# Shaping a minibinder against DmlR

The target is the HTH-type transcriptional regulator DmlR from Pseudomonadota: MAIRTREHEGDSGITVRRLAHTRRVLAASPGYLAQHGVPETPEDIARHHMLVYTYAESPYQLQLKRGRERRNIPIGAALESNEGQVICAAGRAGLGIVIQPLYIVHDDIVAGRLIPLLGDWELAPLTINIAYQSRRNQPAKIRVFADALSEHVRKLDLEARWTTLPTSISRAQKKN

The starting binder has 66 residues: MSEEDLTDEEAKELAIELLEALPYAEQGRISRIVMVDGEPVALTLSPDDNIDELIEEVEEAFEEYQ

In silico complex, binder last:
Amino acid sequence: MAIRTREHEGDSGITVRRLAHTRRVLAASPGYLAQHGVPETPEDIARHHMLVYTYAESPYQLQLKRGRERRNIPIGAALESNEGQVICAAGRAGLGIVIQPLYIVHDDIVAGRLIPLLGDWELAPLTINIAYQSRRNQPAKIRVFADALSEHVRKLDLEARWTTLPTSISRAQKKN
Amino acid sequence: MSEEDLTDEEAKELAIELLEALPYAEQGRISRIVMVDGEPVALTLSPDDNIDELIEEVEEAFEEYQ
């Protein structure tokens, strides 16, 4: 609404288009878990070190759902940052538990650098969007770009990759 | 490529490049400026939990293009 105060056409040209859903997950390094234990319930989080991404919605509240069960755990930050890769790096270094979208931490989980936690509980998901601004009509080439993004997401099944907790290859090998 | 209009093939290649880079971006989002029909267009890929900041970032990137 207020965006239109800038110029006559600027805000009317902004388009936001949803590309995919992504799950949010709790995760921590094996080293952190060896030292502090694995949380088995939402309530266990209260005694863990939380690494808080400050741009997340409600960053100091952990809201979890399992079927009809709901939990809301206040969290204090052992470390906080508005940069998600700083939070991820701290998590990999064993400083605490991260809460991150799966698309960001997927490869860390597959590699065994991060272990997903409380996987039977769900956090509010996110959508990944494309926003673009054009001064006039939406040119056909913008539509080609947006369609190519959607096609790539669908073709590689990225939404499934970003909503389904992966199995760690390193953990599977270690079990042997 | 930033100074010339995107072709359809370049648009497809850029889309793939941006999606593959997105997980490693510093704030989980990527902004670019591209030329379309002789006019700059600002693009941002971002999660929706900061959509107002996304819109502001697009506008700032567009102004900085000049």
């Amino acid at each position: 609404m207020a965006i239109r105060t800038r110029e006559h056409e600027g805000d009317s040209g902004i388009t936001v288009r949803r590309l995919a859903h992504t799950r949010r997950v709790l995760a921590a390094s094996p080293g952190y878990l060896a030292q502090h234990g694995v949380p088995e319930t939402p309530e266990d989080i209260a005694r863990h070190h939380m690494l808080v991404y400050t741009y997340a919605e409600s960053p100091y509240q952990l809201q979890l759902k399992r079927g009809r069960e709901r939990r809301n755990i206040p969290i204090g930050a052992a470390l906080e940052s508005n940069e998600g890769q700083v939070i991820c790096a701290a998590g990999r270094a064993g400083l605490g538990i991260v809460i991150q979208p799966l698309y960001i931490v997927h490869d860390d989980i597959v590699a065994g650098r991060l272990i997903p936690l409380l996987g039977d509980w769900e956090l509010a998901p996110l959508t990944i969007n494309i926003a673009y601004q054009s001064r006039r009509n939406q040119p056909a080439k913008i539509r080609v770009f947006a369609d190519a993004l959607s096609e790539h997401v669908r073709k590689l099944d990225l939404e499934a990759r970003w909503t389904t907790l992966p199995t760690s290859i390193s953990r599977a090998q270690k079990k042997n | 490529m930033s100074e010339e209009d995107l072709t359809d093939e370049e648009a497809k290649e850029l889309a793939i490049e941006l999606l593959e880079a997105l997980p490693y971006a510093e704030q989980g989002r990527i902004s670019r400026i591209v030329m379309v029909d002789g006019e700059p267009v600002a693009l941002t890929l971002s999660p929706d939990d900061n959509i107002d900041e996304l819109i502001e970032e697009v506008e700032e990137a567009f102004e900085e293009y000049q």

At the site, the binder's second strand pairs with a target strand along Thr127, Asn129 and Ala131. Its first helix covers a largely nonpolar surface running from target Phe145 to Tyr103, and its second helix lies near target Ile14.

All structures and binding outcomes here are computed predictions, with no assay behind them. Each mutant makes swaps in the baseline, the best binder so far.

## 1. Gln27Gly and Pro47Ala

Carrying Gln27Gly and Pro47Ala, the binder is predicted to be stronger than the starting design. Loop residue 27 only grazes the target in either form. On the second strand, Ala47 settles against target Tyr103, which proline merely brushed, and binder Leu22 gains target Ile128. Removing proline may relax the strand, although the swaps cannot be judged separately. Both enter the baseline.

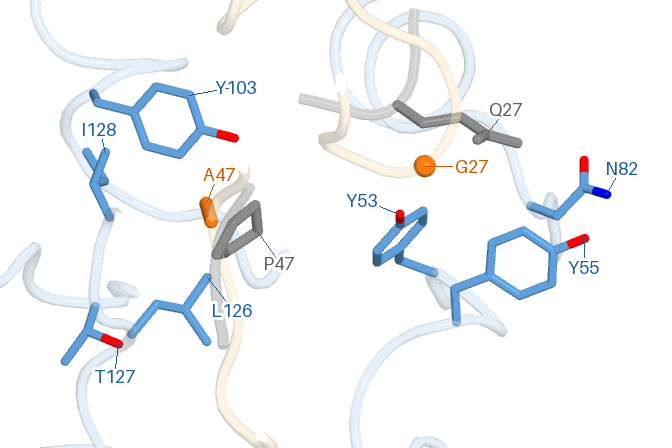
Pro47Ala and Gln27Gly, with old side chains gray, new ones orange, and target residues including Tyr53, Tyr55 and Tyr103 blue. Each close-up shows one of several predicted models, with close polar atoms joined by dashes; the text follows the consensus of the predictions, so the two can differ.

## 2. Leu45Phe and Ile55Asn

Swapped into the baseline, Leu45Phe and Ile55Asn severely impair predicted binding. Strand residue 45 keeps target Ile130 and adds target Leu19 and Leu149, but binder Leu14 and Leu18 lose target Phe145, suggesting that the ring displaces the first helix. On the second helix, polar Asn55 largely gives up isoleucine's hold on target Ile14 and Val16.

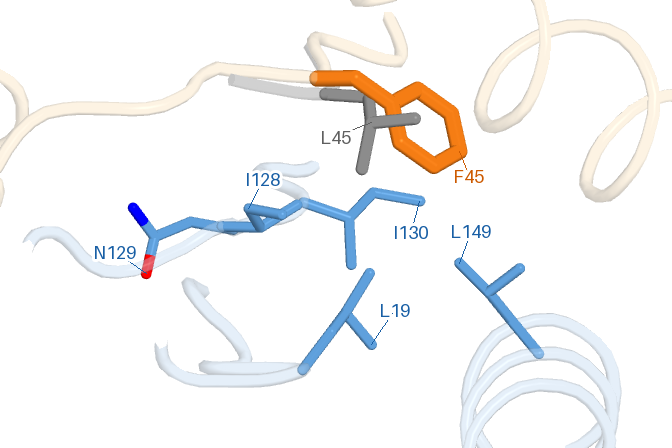
Leu45Phe beside target Leu19, Ile130 and Leu149.

## 3. Leu18Ala and Leu22Phe

In this model, Leu18Ala and Leu22Phe appear to leave the binder worse at binding DmlR. Both lie on the first helix. Ala18 no longer reaches target Phe145, while Phe22 meets the same target residues as leucine, Tyr103 and Ile128. The pair probably sacrifices nonpolar coverage for little return.

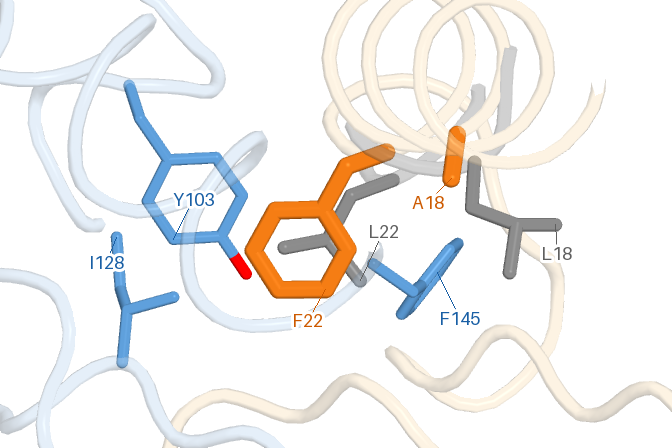
Leu18Ala and Leu22Phe with target Tyr103, Ile128 and Phe145.

## 4. Leu19Tyr and Leu43Tyr

Consider Leu19Tyr with Leu43Tyr. The pair hurts modelled binding. Binder residue 19, on the first helix, leaves target His152 and Trp162 for Leu158 and a hydrogen bond to Arg161. Strand residue 43 keeps target Tyr132 and Phe145 and adds Ile130. The whole binder shifts, perhaps to accommodate the larger rings.

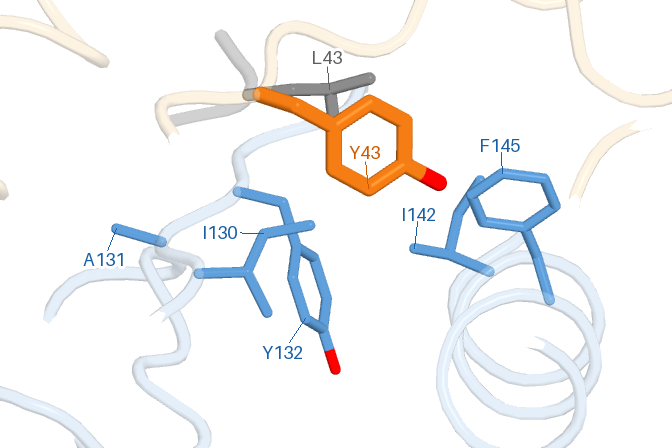
Leu43Tyr among target Ile130, Tyr132 and Phe145.

## 5. Asp8Tyr and Ile55Asn

The mutant with Asp8Tyr and Ile55Asn is expected to bind less tightly than the baseline. Early in the first helix, residue 8 rests on target Val144 either way. Asn55 retains target Ile14 but loses Val16, and binder Leu18 parts from target Phe145. Both mutants containing Asn55 fall behind, which suggests a nonpolar preference there without isolating it.

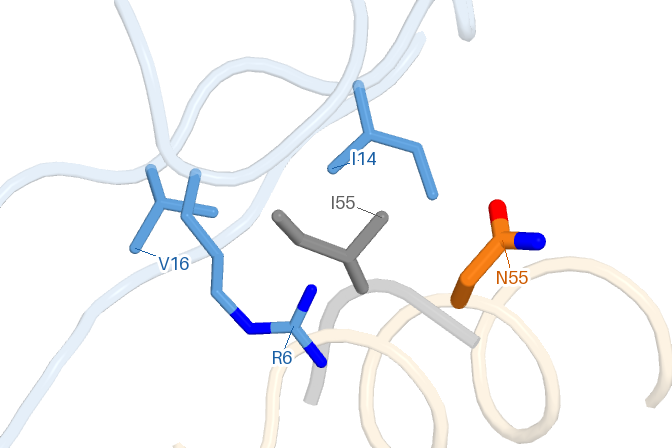
Ile55Asn near target Arg6, Ile14 and Val16.

## 6. Tyr24Met and Leu43Glu

With Tyr24Met and Leu43Glu, the binder is predicted to be far weaker, and it cannot be placed reliably on the target. In the baseline, Tyr24 ends the first helix against target Gln85, and Leu43 lies against target Tyr132 and Phe145. Burying a carboxylate beside those rings is a plausible cost.

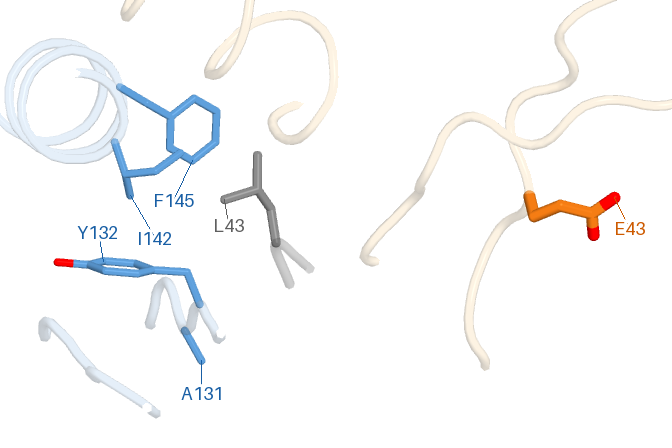
Leu43Glu laid onto the baseline pose, beside target Tyr132, Ile142 and Phe145.

## 7. Ser46Gly and Asp48Glu

Introduced into the baseline, Ser46Gly and Asp48Glu boost computed binding. These strand positions keep their backbone hydrogen bonds to target Asn129 and Thr127, respectively. Elsewhere, binder Leu19 trades target Trp162 for Leu149. The contacts offer no clear reason for the gain. Both swaps are carried forward.

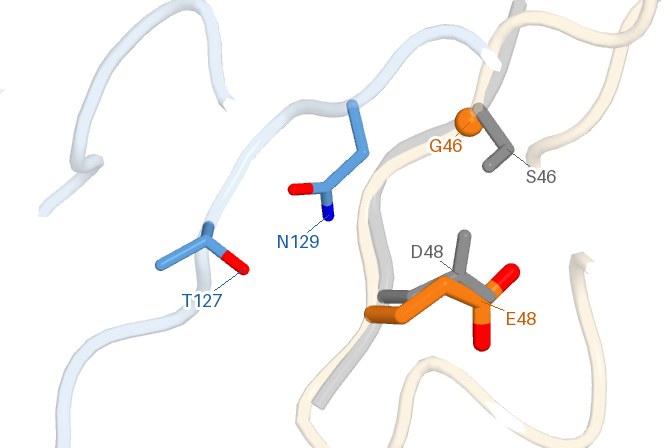
Ser46Gly and Asp48Glu with target Thr127 and Asn129.

## 8. Ile51Val and Ala61Leu

As modelled, Ile51Val and Ala61Leu leave the binder better at binding the target. Both sit on the second helix. Val51 nestles against target Asn129, which isoleucine only skimmed, while residue 61 has no lasting target contact in either form. Binder Glu39 also gains a salt bridge to target Arg136, so the benefit may be partly indirect. Both swaps join the baseline.

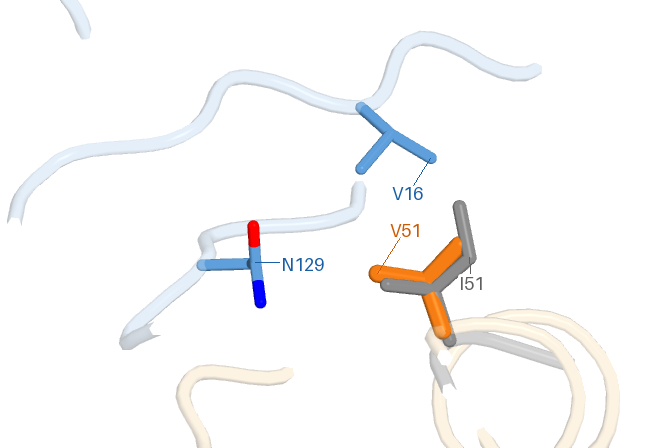
Ile51Val near target Val16 and Asn129.

## 9. Pro23Ile and Glu59Thr

Take Pro23Ile with Glu59Thr. Together they hurt predicted binding. Near the end of the first helix, Pro23 leans on target Tyr103 and makes a backbone hydrogen bond to target Gln85; isoleucine loses the bond and scarcely meets the ring. On the second helix, residue 59 exchanges contact with target Ile14 for a hydrogen bond to Gln133. Either loss could contribute.

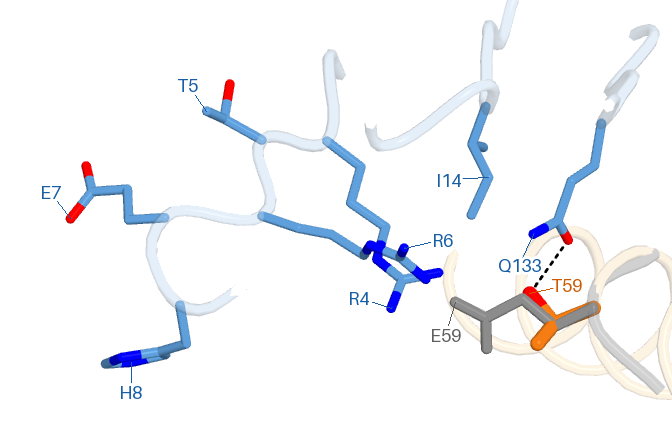
Glu59Thr with target Arg6, Ile14 and Gln133.

## 10. Leu19Trp and Thr44His

The mutant bearing Leu19Trp and Thr44His is expected to bind far less tightly than the baseline. Trp19 keeps target Leu149, His152 and Val153 and also reaches target Leu19, Ile128, Leu158 and Trp162. His44 preserves the strand's backbone bond to target Ala131. These contacts do not explain the drop, though crowding by the indole is possible.

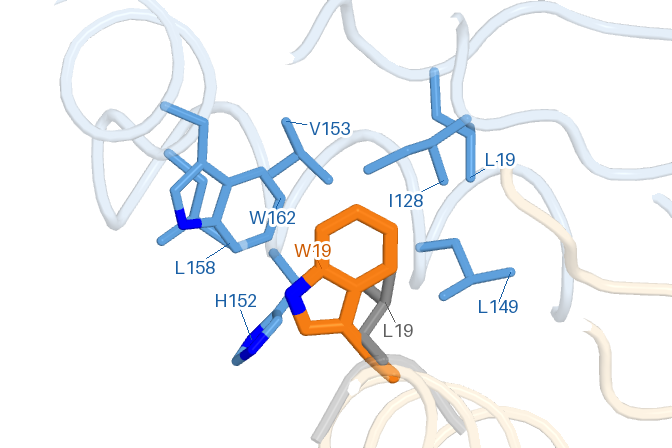
Binder Leu19Trp amid target Leu149, His152, Val153 and Trp162.

## 11. Val58Leu and Glu59Asp

Carrying Val58Leu and Glu59Asp, the binder is predicted to be much weaker. On the second helix, Leu58 adds target Ile14 and Gln133 to valine's partners, Ala131 and Tyr132. Asp59, like threonine before it, bonds to target Gln133 and loses Ile14. Glutamate's longer aliphatic stem may suit that surface, or leucine may crowd it.

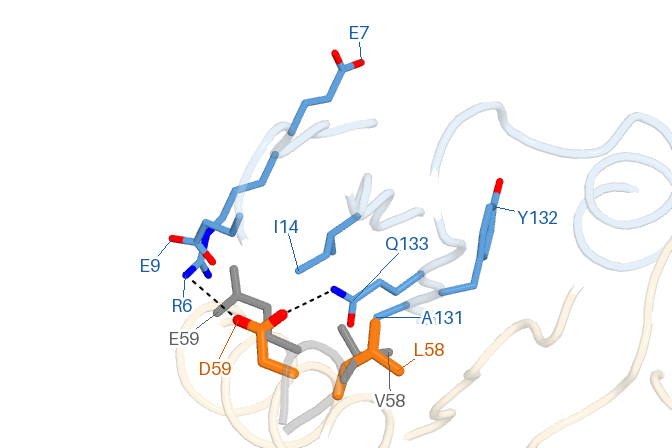
Val58Leu and Glu59Asp beside target Ile14, Ala131, Tyr132 and Gln133.

## 12. Leu43Met and Ala47Leu

Placed in the baseline, Leu43Met and Ala47Leu impair modelled binding. Met43 keeps target Tyr132 and Phe145 but loses Ile142. Leu47 extends beyond target Tyr103 to Leu126 and Ile128, while the first helix loses contacts with target Ala148, Leu149 and His152. Extra bulk on the strand may unseat that helix.

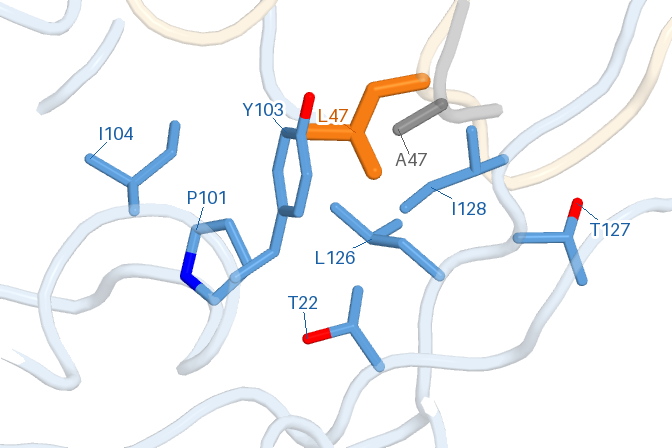
Ala47Leu with target Tyr103, Leu126 and Ile128.

## 13. Val36Gly and Glu59Tyr

In this model, Val36Gly and Glu59Tyr leave the binder far worse at binding, with no trustworthy bound arrangement. In the baseline, Val36 on the first strand touches target Pro139 and Lys141. Glycine removes that side chain and may loosen the sheet, while tyrosine may fit poorly where Glu59 meets target Ile14.

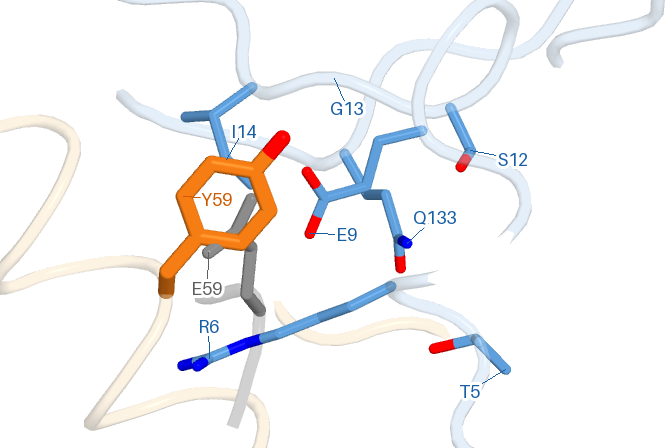
Glu59Tyr with target Arg6, Ile14 and Gln133.

## 14. Leu22Gln and Leu45Phe

Now consider Leu22Gln with Leu45Phe. The pair greatly hurts computed binding. Polar Gln22 abandons target Tyr103 and Ile128. The binder shifts, and Phe45 meets those same residues in place of leucine's partner, target Ile130. Both mutants containing Phe45 fare very poorly, but each also makes a nonpolar contact residue polar, so the blame is uncertain.

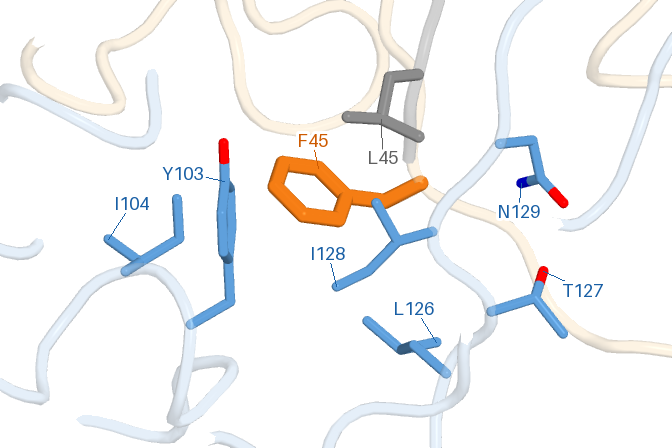
Leu45Phe near target Tyr103 and Ile128, with the old binder laid onto the new pose.

## 15. Leu14Phe and Gly46Asn

The mutant combining Leu14Phe and Gly46Asn is expected to bind much less tightly than the baseline. Binder residue 14 still touches target Phe145, and residue 46 keeps its backbone bond to target Asn129. However, binder Ala11, Ala15 and Leu19 lose target Phe145, Ala148 and His152, respectively. The added ring may prop the first helix away, though Asn46 could also contribute.

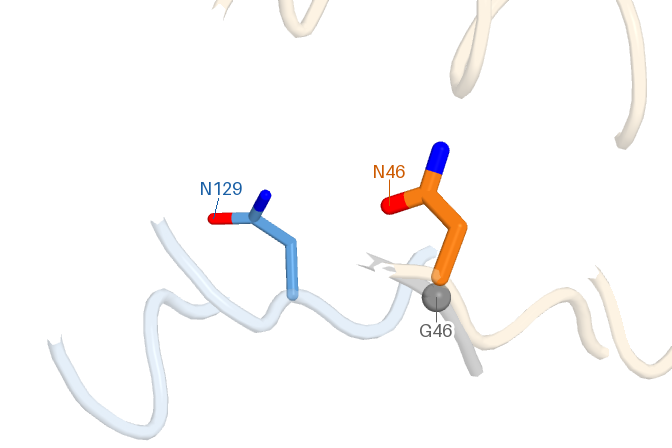
Gly46Asn opposite target Asn129.

## What DmlR wants from a binder

The best design is mutant 8, predicted to bind far better than the start. It carries Gln27Gly, Ser46Gly, Pro47Ala, Asp48Glu, Ile51Val and Ala61Leu.

Its sequence is: MSEEDLTDEEAKELAIELLEALPYAEGGRISRIVMVDGEPVALTLGAEDNVDELIEEVEELFEEYQ

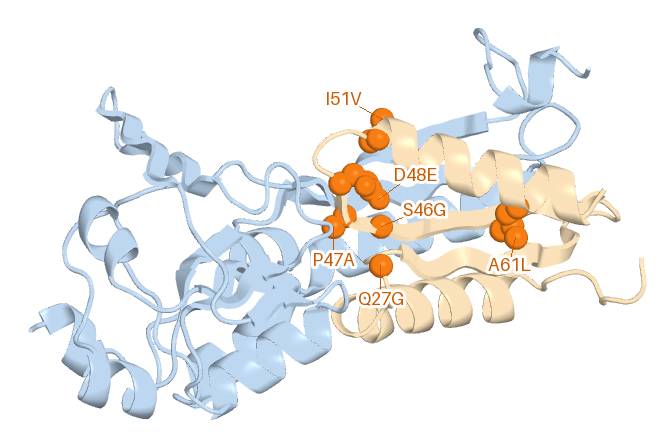
The final complex, with the target pale blue, the binder pale orange, and side chains that differ from the start as orange spheres.

The predictions favor a paired strand, with the backbone of binder residues 42, 44, 46 and 48 bonded to target Gln133, Ala131, Asn129 and Thr127. Along it they favor small residues at 46 and 47 and leucines at 43 and 45.

On the first helix, they favor leucines at 14 and 18 against target Phe145, at 19 against target Leu149, His152 and Val153, and at 22, beside Pro23, against target Tyr103. Nonpolar binder residues Val36, Val51, Ile55 and Val58 extend the interface. Binder Glu59 rests on target Ile14, and binder Glu39 pairs with target Arg135 and Arg136.

Because the swaps come in pairs, preferences at single positions remain inferences. Overall, the predictions argue against making the nonpolar contacts polar, trimming binder Leu18 or Val36, or replacing interface leucines with aromatic rings, even when the larger side chain touches more of the target.